The target is a nuclear transport factor 2 family protein from Hyphomicrobiales.

Target sequence: MTQDSSEEAAIRAAESALYAAMIAVDLAALDKVLSPDLSYIHSTAVAEGKAEYLDRVKARHYDYNSIASRDVVMRIRGDLAVMNGTLDMAVATAGGPNLMMTLLFVLIWTKQDGRWLLSLRQAINAGVRPA

Starting minibinder sequence: GMTPFERALDRQLDRLLEELERDNSEEARELREIIEALKRALRSKDPGREAFQVLEQLQRVKERHRFNPMLDAIVNEIENIIVDVFFFGRRRNR

Predicted complex (target, then binder):
Amino acid sequence: MTQDSSEEAAIRAAESALYAAMIAVDLAALDKVLSPDLSYIHSTAVAEGKAEYLDRVKARHYDYNSIASRDVVMRIRGDLAVMNGTLDMAVATAGGPNLMMTLLFVLIWTKQDGRWLLSLRQAINAGVRPA
Amino acid sequence: GMTPFERALDRQLDRLLEELERDNSEEARELREIIEALKRALRSKDPGREAFQVLEQLQRVKERHRFNPMLDAIVNEIENIIVDVFFFGRRRNR
């Protein structure tokens, strides 16, 4: 495995940990994978820093049943990585039916103290339908 | 009644109706009906449930038509508003 392949595998593991923590509403796991300088921009143009995002996760604003990425392209430049692709998210509502979101996304990862942390997430709507 | 956030969404829906004002196509007519249904959902006792019913109607409209780029953008905006209702609208069980 080349150096870039090893770093790519580490970033993909961080991505998987992020999605698992979002689904599980695991604040401690989120804190470990999110950079202190996080900018999280929802497809609806709502933008949050790390503290605000975690507060809204704690308040159960976001309720995901599944999160999967596909068609992922990654470019690694030292301690910076840019990842883009397509994201399929199943969103639950409180006591209601679910919806499926398809998003085009960009993630920016930064390597800090040997770990890849999420510094930016931006997504745009590519389709919303009943799940 | 509507929260300030939901009132902002209602105003955004009004702007979408203005964008459709001169389009006499069948697909534009159906999208106006979708927008009006979503405006009613925002005023209802259960905006999330009603907005989901609008999403089901919108899916059927999308299956019946091909949209030019302007109408695609309006559909995208409607979908974003529906997601905003789910994330940030009035919540009865909190």
């Amino acid at each position: 495995m080349t150096q870039d392949s090893s770093e790519e595998a580490a970033i993909r593991a961080a991505e998987s940990a992020l999605y698992a923590a979002m689904i599980a509403v695991d604040l401690a796991a989120l804190d470990k994978v999110l950079s202190p300088d996080l900018s999280y921009i929802h497809s609806t143009a709502v933008a949050e820093g790390k503290a605000e995002y975690l507060d809204r996760v704690k308040a159960r604003h976001y309720d995901y049943n599944s999160i999967a990425s596909r068609d992922v392209v990654m470019r690694i430049r030292g301690d910076l990585a840019v990842m883009n692709g397509t994201l399929d998210m199943a969103v639950a509502t409180a006591g209601g039916p679910n919806l499926m979101m398809t998003l085009l996304f960009v993630l920016i990862w930064t390597k800090q103290d040997g770990r890849w942390l999420l510094s930016l997430r931006q997504a745009i709507n590519a389709g919303v339908r009943p799940a | 009644g509507m929260t300030p956030f939901e009132r902002a969404l209602d105003r955004q829906l009004d702007r979408l109706l203005e964008e459709l004002e001169r389009d006499n196509s069948e697909e534009a007519r159906e999208l106006r009906e979708i927008i009006e249904a979503l405006k009613r959902a925002l005023r209802s006792k259960d905006p999330g449930r009603e907005a989901f019913q609008v999403l089901e109607q919108l899916q059927r409209v999308k299956e019946r038509h091909r949209f030019n780029p302007m109408l695609d953008a309006i559909v995208n905006e409607i979908e974003n508003i529906i997601v905003d209702v789910f994330f940030f609208g009035r919540r009865r069980n909190r």

All structures and binding changes here are computed predictions, unconfirmed by measurement.

Q: The first trial puts asparagine in place of Phe88, which sits on binder helix 4 against target Val46, Arg56 and Tyr62. Before I order it, does it hurt predicted binding relative to the starting design, our template?

A: Yes, predicted binding suffers. Asn88 only grazes target His61, and a new salt bridge from binder Arg90 to target Asp63 does not compensate. A small amide probably cannot cover the patch as a ring does. The template changes only when a trial improves on it, so Phe88 stays.

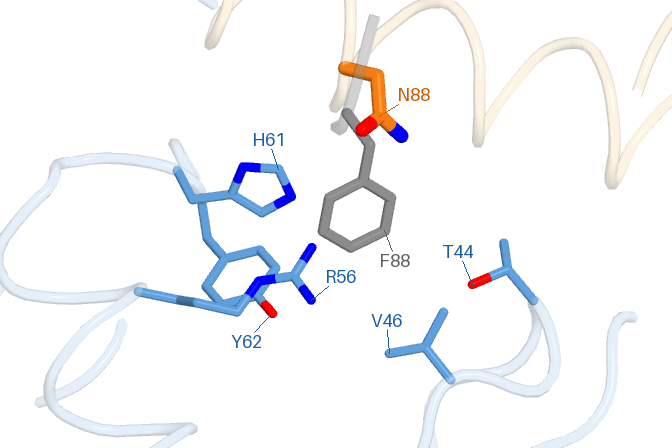
Asparagine (orange) in place of binder Phe88 (gray), with target Val46, Arg56, His61 and Tyr62 (blue). The close-ups each come from a single predicted structure, whose polar contacts are dashed; the text goes by what most predictions agree on, which may be fewer bonds.

Q: Does tyrosine in place of the same Phe88 gain or lose predicted affinity?

A: It loses predicted affinity. The binder shifts, Tyr88 finds no lasting contact, and binder Asp84 loses its hydrogen bond to target Thr44, although contacts form elsewhere. The added hydroxyl seems poorly accommodated in this template.

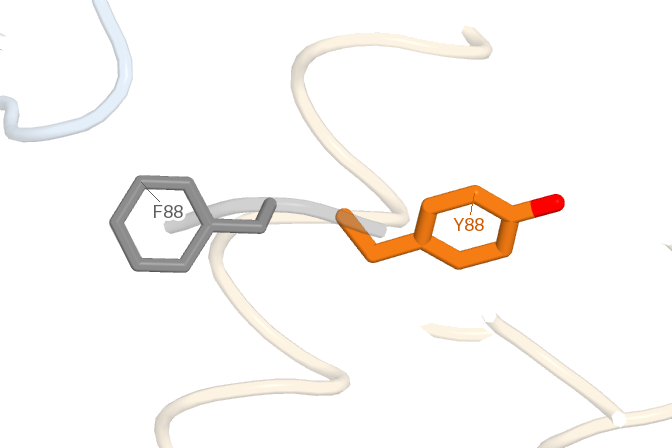
Tyrosine in place of binder Phe88, with the template laid onto the variant's pose.

Q: Binder Leu55, on helix 3, rests against target Val128, Arg129 and Pro130. Binder Phe87, on helix 4, meets target Tyr62, Tyr64 and Val91, and its backbone hydrogen-bonds to His61. Could tyrosine in place of Leu55, with histidine in place of Phe87, boost binding?

A: No, predicted binding falls sharply. The binder cannot be placed reliably, so its new contacts are unknown. Crowding at 55 or added polarity at 87 could be responsible.

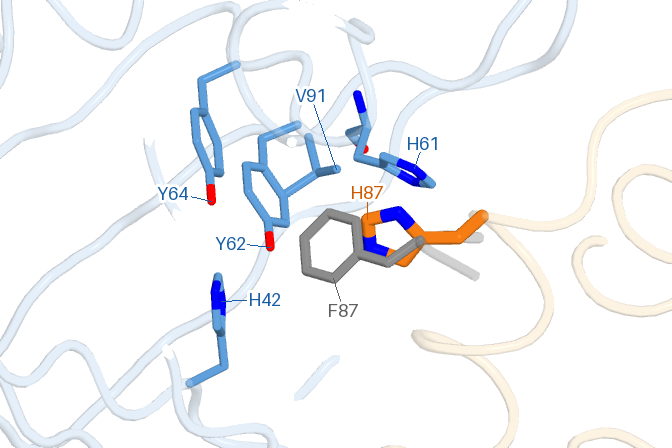
Histidine in place of binder Phe87, laid onto the template's pose, with target His61, Tyr62, Tyr64 and Val91.

Q: Binder Phe52, on helix 3, touches target Pro97 and Pro130. Before I order leucine in place of Phe52, is it expected to hurt binding?

A: Yes, modelled binding weakens. Leu52 touches target Asn98 but neither proline, while binder Gln59 picks up target Arg129. Prolines often stack well against aromatic rings, which may explain why leucine falls short.

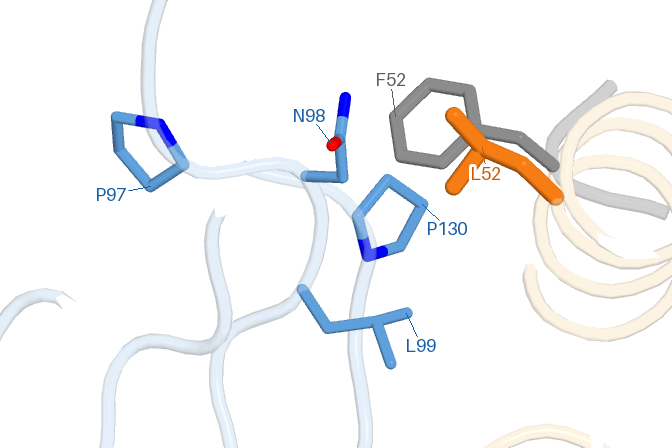
Leucine in place of binder Phe52, with target Pro97, Asn98, Leu99 and Pro130.

Q: Binder Glu79, on helix 4, hydrogen-bonds to target Asn125 and the Val128 backbone. Explain whether tyrosine in place of both Glu79 and Phe87, the ring beside target Tyr62, gains or loses affinity.

A: It loses a great deal of predicted affinity, and no dependable complex emerges. Losing the glutamate's hydrogen bonds is a plausible cause, but the trial does not separate the swaps.

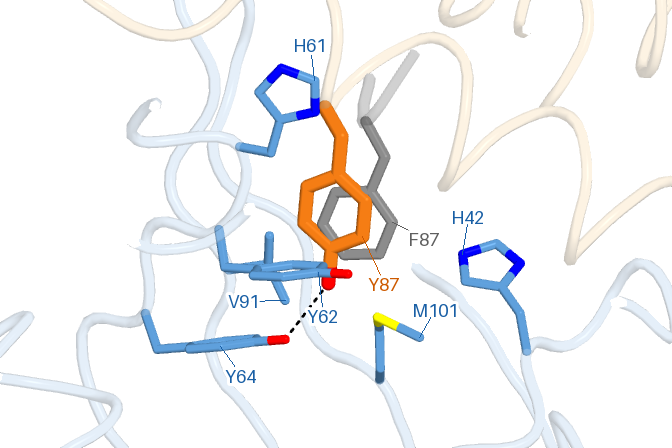
Tyrosine in place of binder Phe87, with target His61, Tyr62, Tyr64 and Val91.

Q: Could tryptophan in place of Leu55, which lies along target Val128 to Pro130, boost binding when paired with tyrosine in place of Phe87?

A: No, binding is predicted to drop steeply, with the binder's position left uncertain. Both swaps add bulk where space may be limited. Every swap tried at 87 has a partner, so its own cost is unknown.

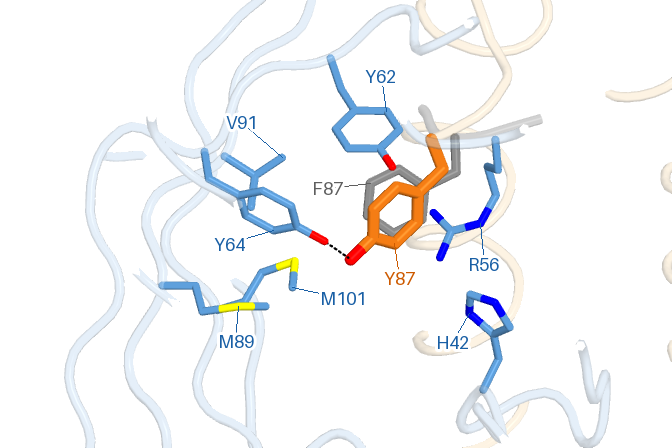
Tyrosine in place of binder Phe87, with target Tyr62, Tyr64, Met89, Val91 and Met101.

Q: Before I put tyrosine in place of Phe52 on the order sheet, does altering this ring beside target Pro97 and Pro130 hurt binding?

A: No, it helps predicted binding greatly, and this design becomes the template. Tyr52 keeps both prolines, adds target Thr93, Asn98 and Leu99, and hydrogen-bonds to the backbones of Asn98 and Ala131. Binder Phe5 also reaches target Val46. The ring probably preserves the packing while its hydroxyl ties into nearby backbone.

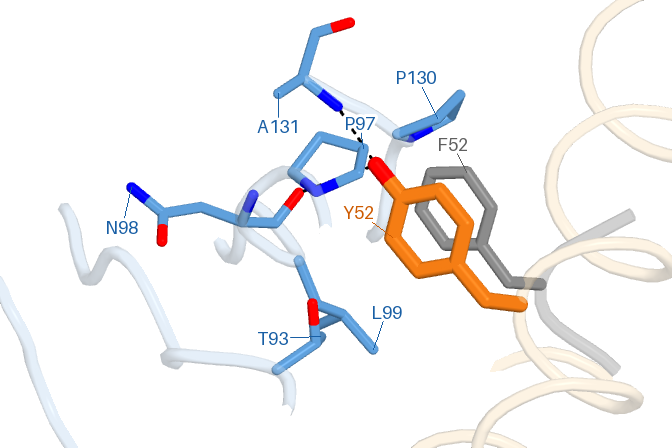
Tyrosine in place of binder Phe52, with target Pro97, Asn98, Pro130 and Ala131.

Q: Binder Phe86, on helix 4, leans on target Thr93 and Leu99. Does methionine in place of Phe86 gain or lose affinity against the new template?

A: It loses computed affinity. Met86 keeps only target Leu99. Binder Phe87 gains contacts, but Tyr52 loses target Thr93 and its hydrogen bond to Asn98. The rigid ring at 86 may help support Tyr52's arrangement.

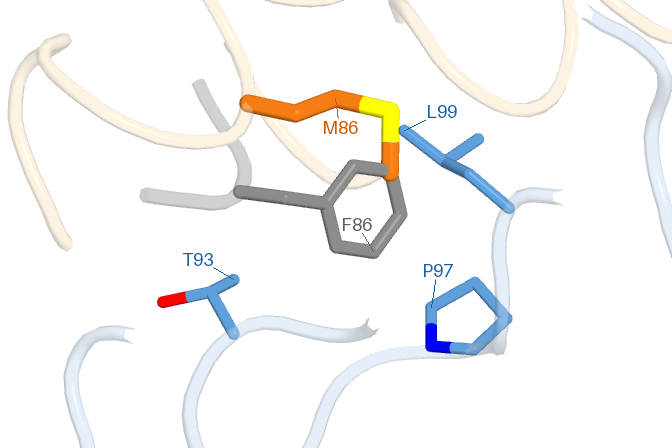
Methionine in place of binder Phe86, with target Thr93, Pro97 and Leu99.

Q: Binder Phe5, on helix 1, touches target Val46, while Tyr52 bridges target Asn98 and Ala131. Could tryptophan in place of both Phe5 and Tyr52 boost binding?

A: No, predicted binding is much weaker, and there is no trustworthy model of the contacts. Tryptophan is larger than tyrosine and lacks its hydroxyl, a likely problem at 52, though the swap at 5 may contribute.

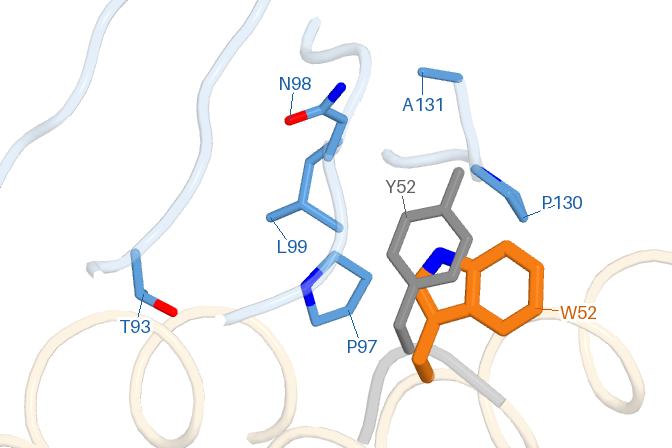
Tryptophan in place of binder Tyr52, with target Pro97, Asn98, Pro130 and Ala131.

Q: Binder Glu79 bonds to target Asn125 and Val128, and Phe86 covers target Thr93 and Leu99. Before I order asparagine in place of Glu79 with lysine in place of Phe86, does the pair hurt binding?

A: Yes, predicted binding suffers badly, and the binder finds no clear placement. Asparagine may be too short for the glutamate's bonds, or lysine's charge may sit poorly against target Leu99.

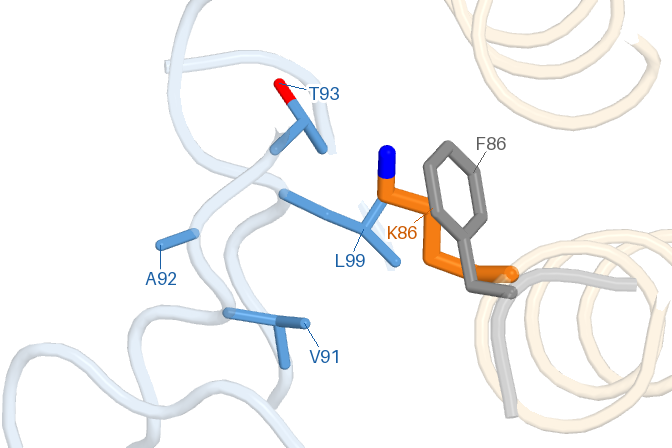
Lysine in place of binder Phe86, with target Val91, Ala92, Thr93 and Leu99.

Q: Binder Val83, on helix 4, nestles among target Thr44, Met101 and Val128, sharing the last with binder Glu79. Explain whether valine in place of Glu79, with serine in place of Val83, gains or loses affinity.

A: It loses heavily in predicted affinity, leaving the bound arrangement unresolved. One swap removes hydrogen-bonding groups and the other removes nonpolar surface, and either could account for the loss.

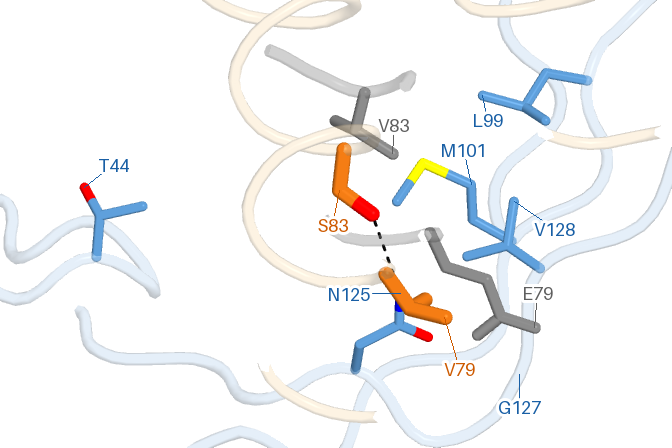
Serine in place of binder Val83 and valine in place of Glu79, with target Thr44, Met101, Asn125 and Val128.

Q: Binder Lys62, on helix 3, only brushes target Val128. Could arginine in place of Lys62 boost binding?

A: No, modelled binding drops sharply, without a reliable complex. The charge is unchanged, and so faint an original contact does not explain the result.

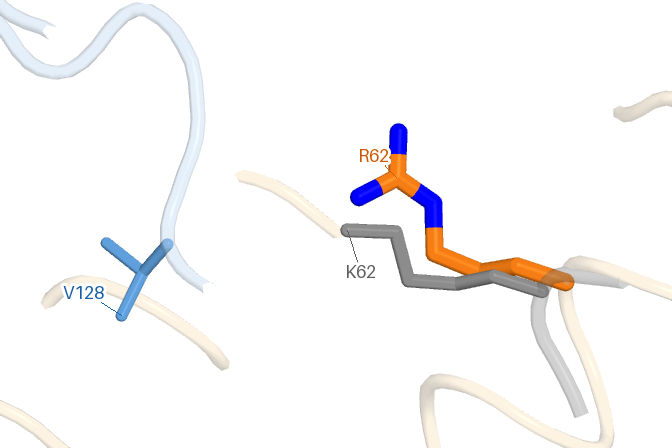
Arginine in place of binder Lys62, with target Val128.

Q: Binder Asp84, on helix 4, hydrogen-bonds to target Thr44, and Phe88 now touches target His42, Val46, Arg56 and Tyr62. Before I order asparagine in place of Asp84 with tyrosine in place of Phe88, do they hurt binding?

A: No, they help predicted binding, and both enter the template. Asn84 keeps the Thr44 bond. Tyr88 touches target Val46, His61 and Tyr62 and hydrogen-bonds to the last, while binder Phe5 leaves Val46. Since Tyr88 alone fares worse in the starting design, its value seems to depend on context, perhaps a neutral residue at 84 or the presence of Tyr52.

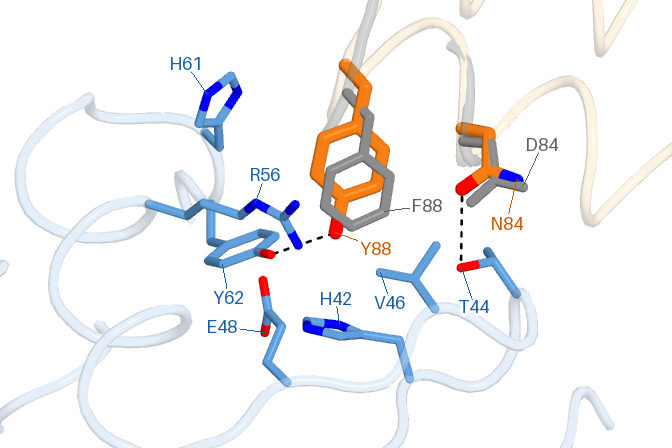
Tyrosine in place of binder Phe88 and asparagine in place of Asp84, with target Thr44, Val46, His61 and Tyr62.

Q: With binder Asn84 bonded to target Thr44 and Tyr88 to target Tyr62, does serine in place of Asn84, plus histidine in place of Tyr88, gain or lose affinity?

A: Neither; predicted affinity is roughly conserved, and the template stays. Ser84 hardly reaches target Thr44, but His88 hydrogen-bonds to it and touches target His42 and Val46. The new bond may offset what is lost.

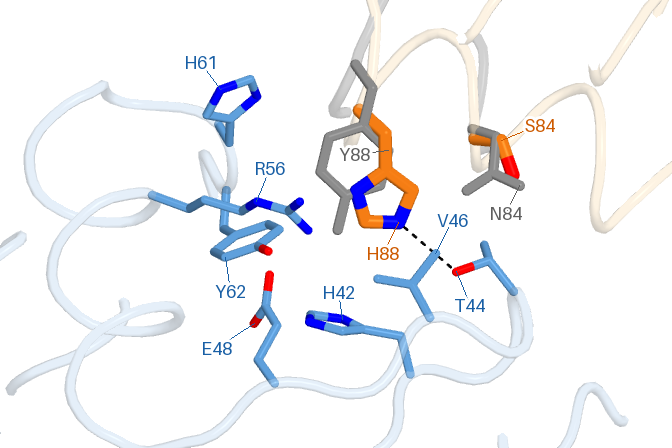
Histidine in place of binder Tyr88 and serine in place of Asn84, with target His42, Thr44, Val46 and Tyr62.

Q: Binder Asn76, on helix 4, hydrogen-bonds to target Asn125 through both backbone and side chain. Could arginine in place of Asn76 boost binding, together with serine in place of Asn84, the partner of target Thr44?

A: Yes, predicted binding improves, and both swaps join the template. Arg76 keeps the backbone bond and lies against target Asn125 and Ala126. Ser84 only skims target Thr44, which now bonds to binder Tyr88, and binder Lys62 gains a hydrogen bond to the target's Val128 backbone. Arginine's reach may help, and serine may make room for Tyr88, but neither swap is tested alone.

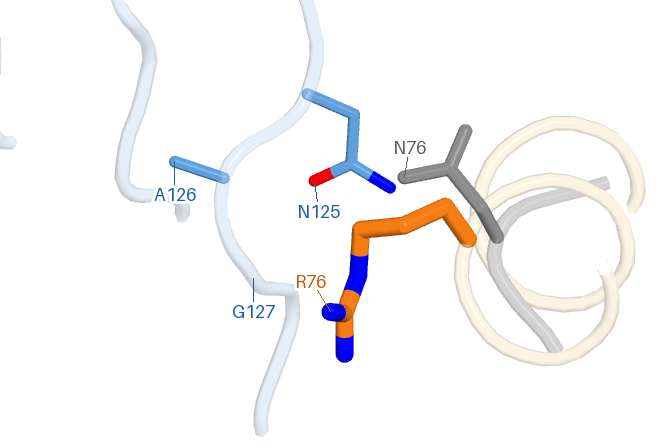
Arginine in place of binder Asn76, with target Asn125, Ala126 and Gly127.

Q: Binder Arg76 touches target Asn125 and Ala126, and Arg91, in a binder loop, touches target His61. Before I order tyrosine in place of Arg76 with histidine in place of Arg91, do they hurt binding?

A: Yes, predicted binding suffers greatly. His91 still meets target His61, but Tyr76 loses Ala126 and the bond to Asn125. Binder Lys62 and Glu79 both lose their bonds to the target's Val128 backbone. This suggests trouble around 76, without ruling out the other swap.

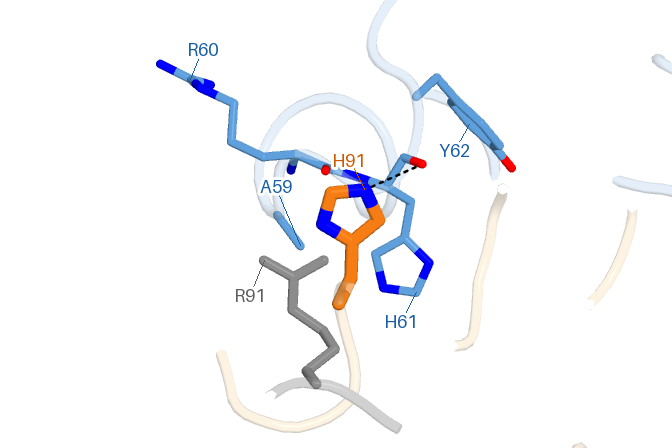
Histidine in place of binder Arg91, with target Arg60, His61 and Tyr62.

Q: Binder Gln59, on helix 3, touches target Pro130, and Val83 meets target Thr44, Met101 and Val128. Explain whether asparagine in place of Gln59, with aspartate in place of Val83, gains or loses affinity.

A: It loses much predicted affinity, and the binder cannot be positioned with confidence. A charge in the largely nonpolar site at 83 is probably costly, though shortening 59 may also matter.

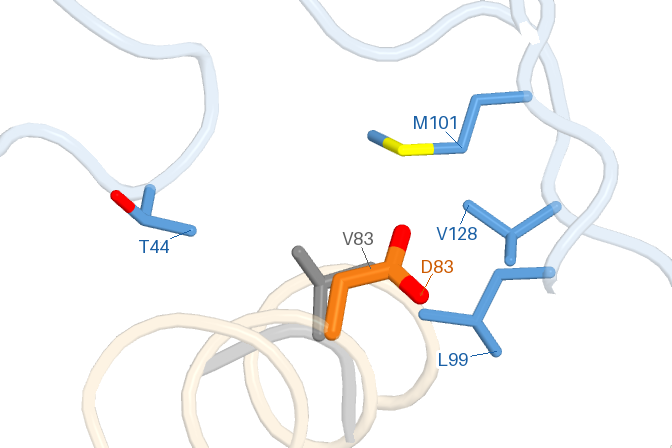
Aspartate in place of binder Val83, laid onto the template's pose, with target Thr44, Leu99, Met101 and Val128.

The best design overall carries tyrosine in place of Phe52, arginine in place of Asn76, serine in place of Asp84 and tyrosine in place of Phe88. It is predicted to bind far better than the start, with a confidently modelled interface.

Final sequence: GMTPFERALDRQLDRLLEELERDNSEEARELREIIEALKRALRSKDPGREAYQVLEQLQRVKERHRFNPMLDAIVREIENIIVSVFFYGRRRNR

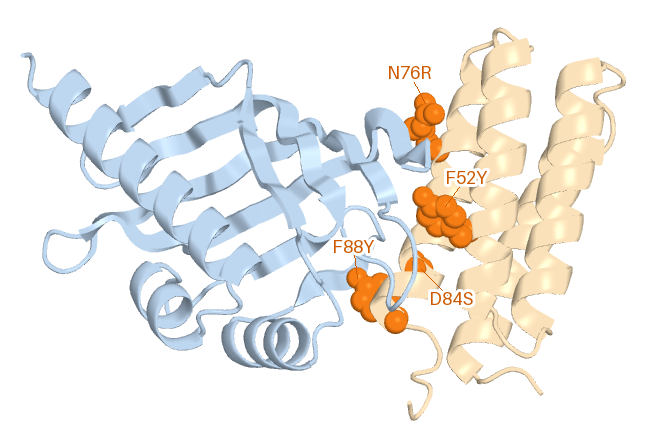
The final complex, with the target pale blue, the binder pale orange and side chains that differ from the start as orange spheres.

The predictions favor a binder that holds this target with helices 3 and 4. The clearest preference is tyrosine at binder position 52, which packs against target Pro97 and Pro130 and hydrogen-bonds to nearby backbone. Along target Asn125 to Pro130, they favor keeping binder Leu55 and Gln59 for packing, and Lys62, Glu79 and Asn80 for hydrogen bonds. They also favor small, nonpolar Val83 and the rings of Phe86 and Phe87. Binder Arg76, a small neutral residue at 84 and Tyr88 are supported only in combination.

The predictions argue against giving up the rings at binder positions 52, 86 or 88, against arginine at 62, and against adding Tyr88 alone to the starting design. On the less direct evidence of paired swaps, they also discourage larger side chains at 55, polar or charged ones at 83, and replacing Glu79 or Phe87.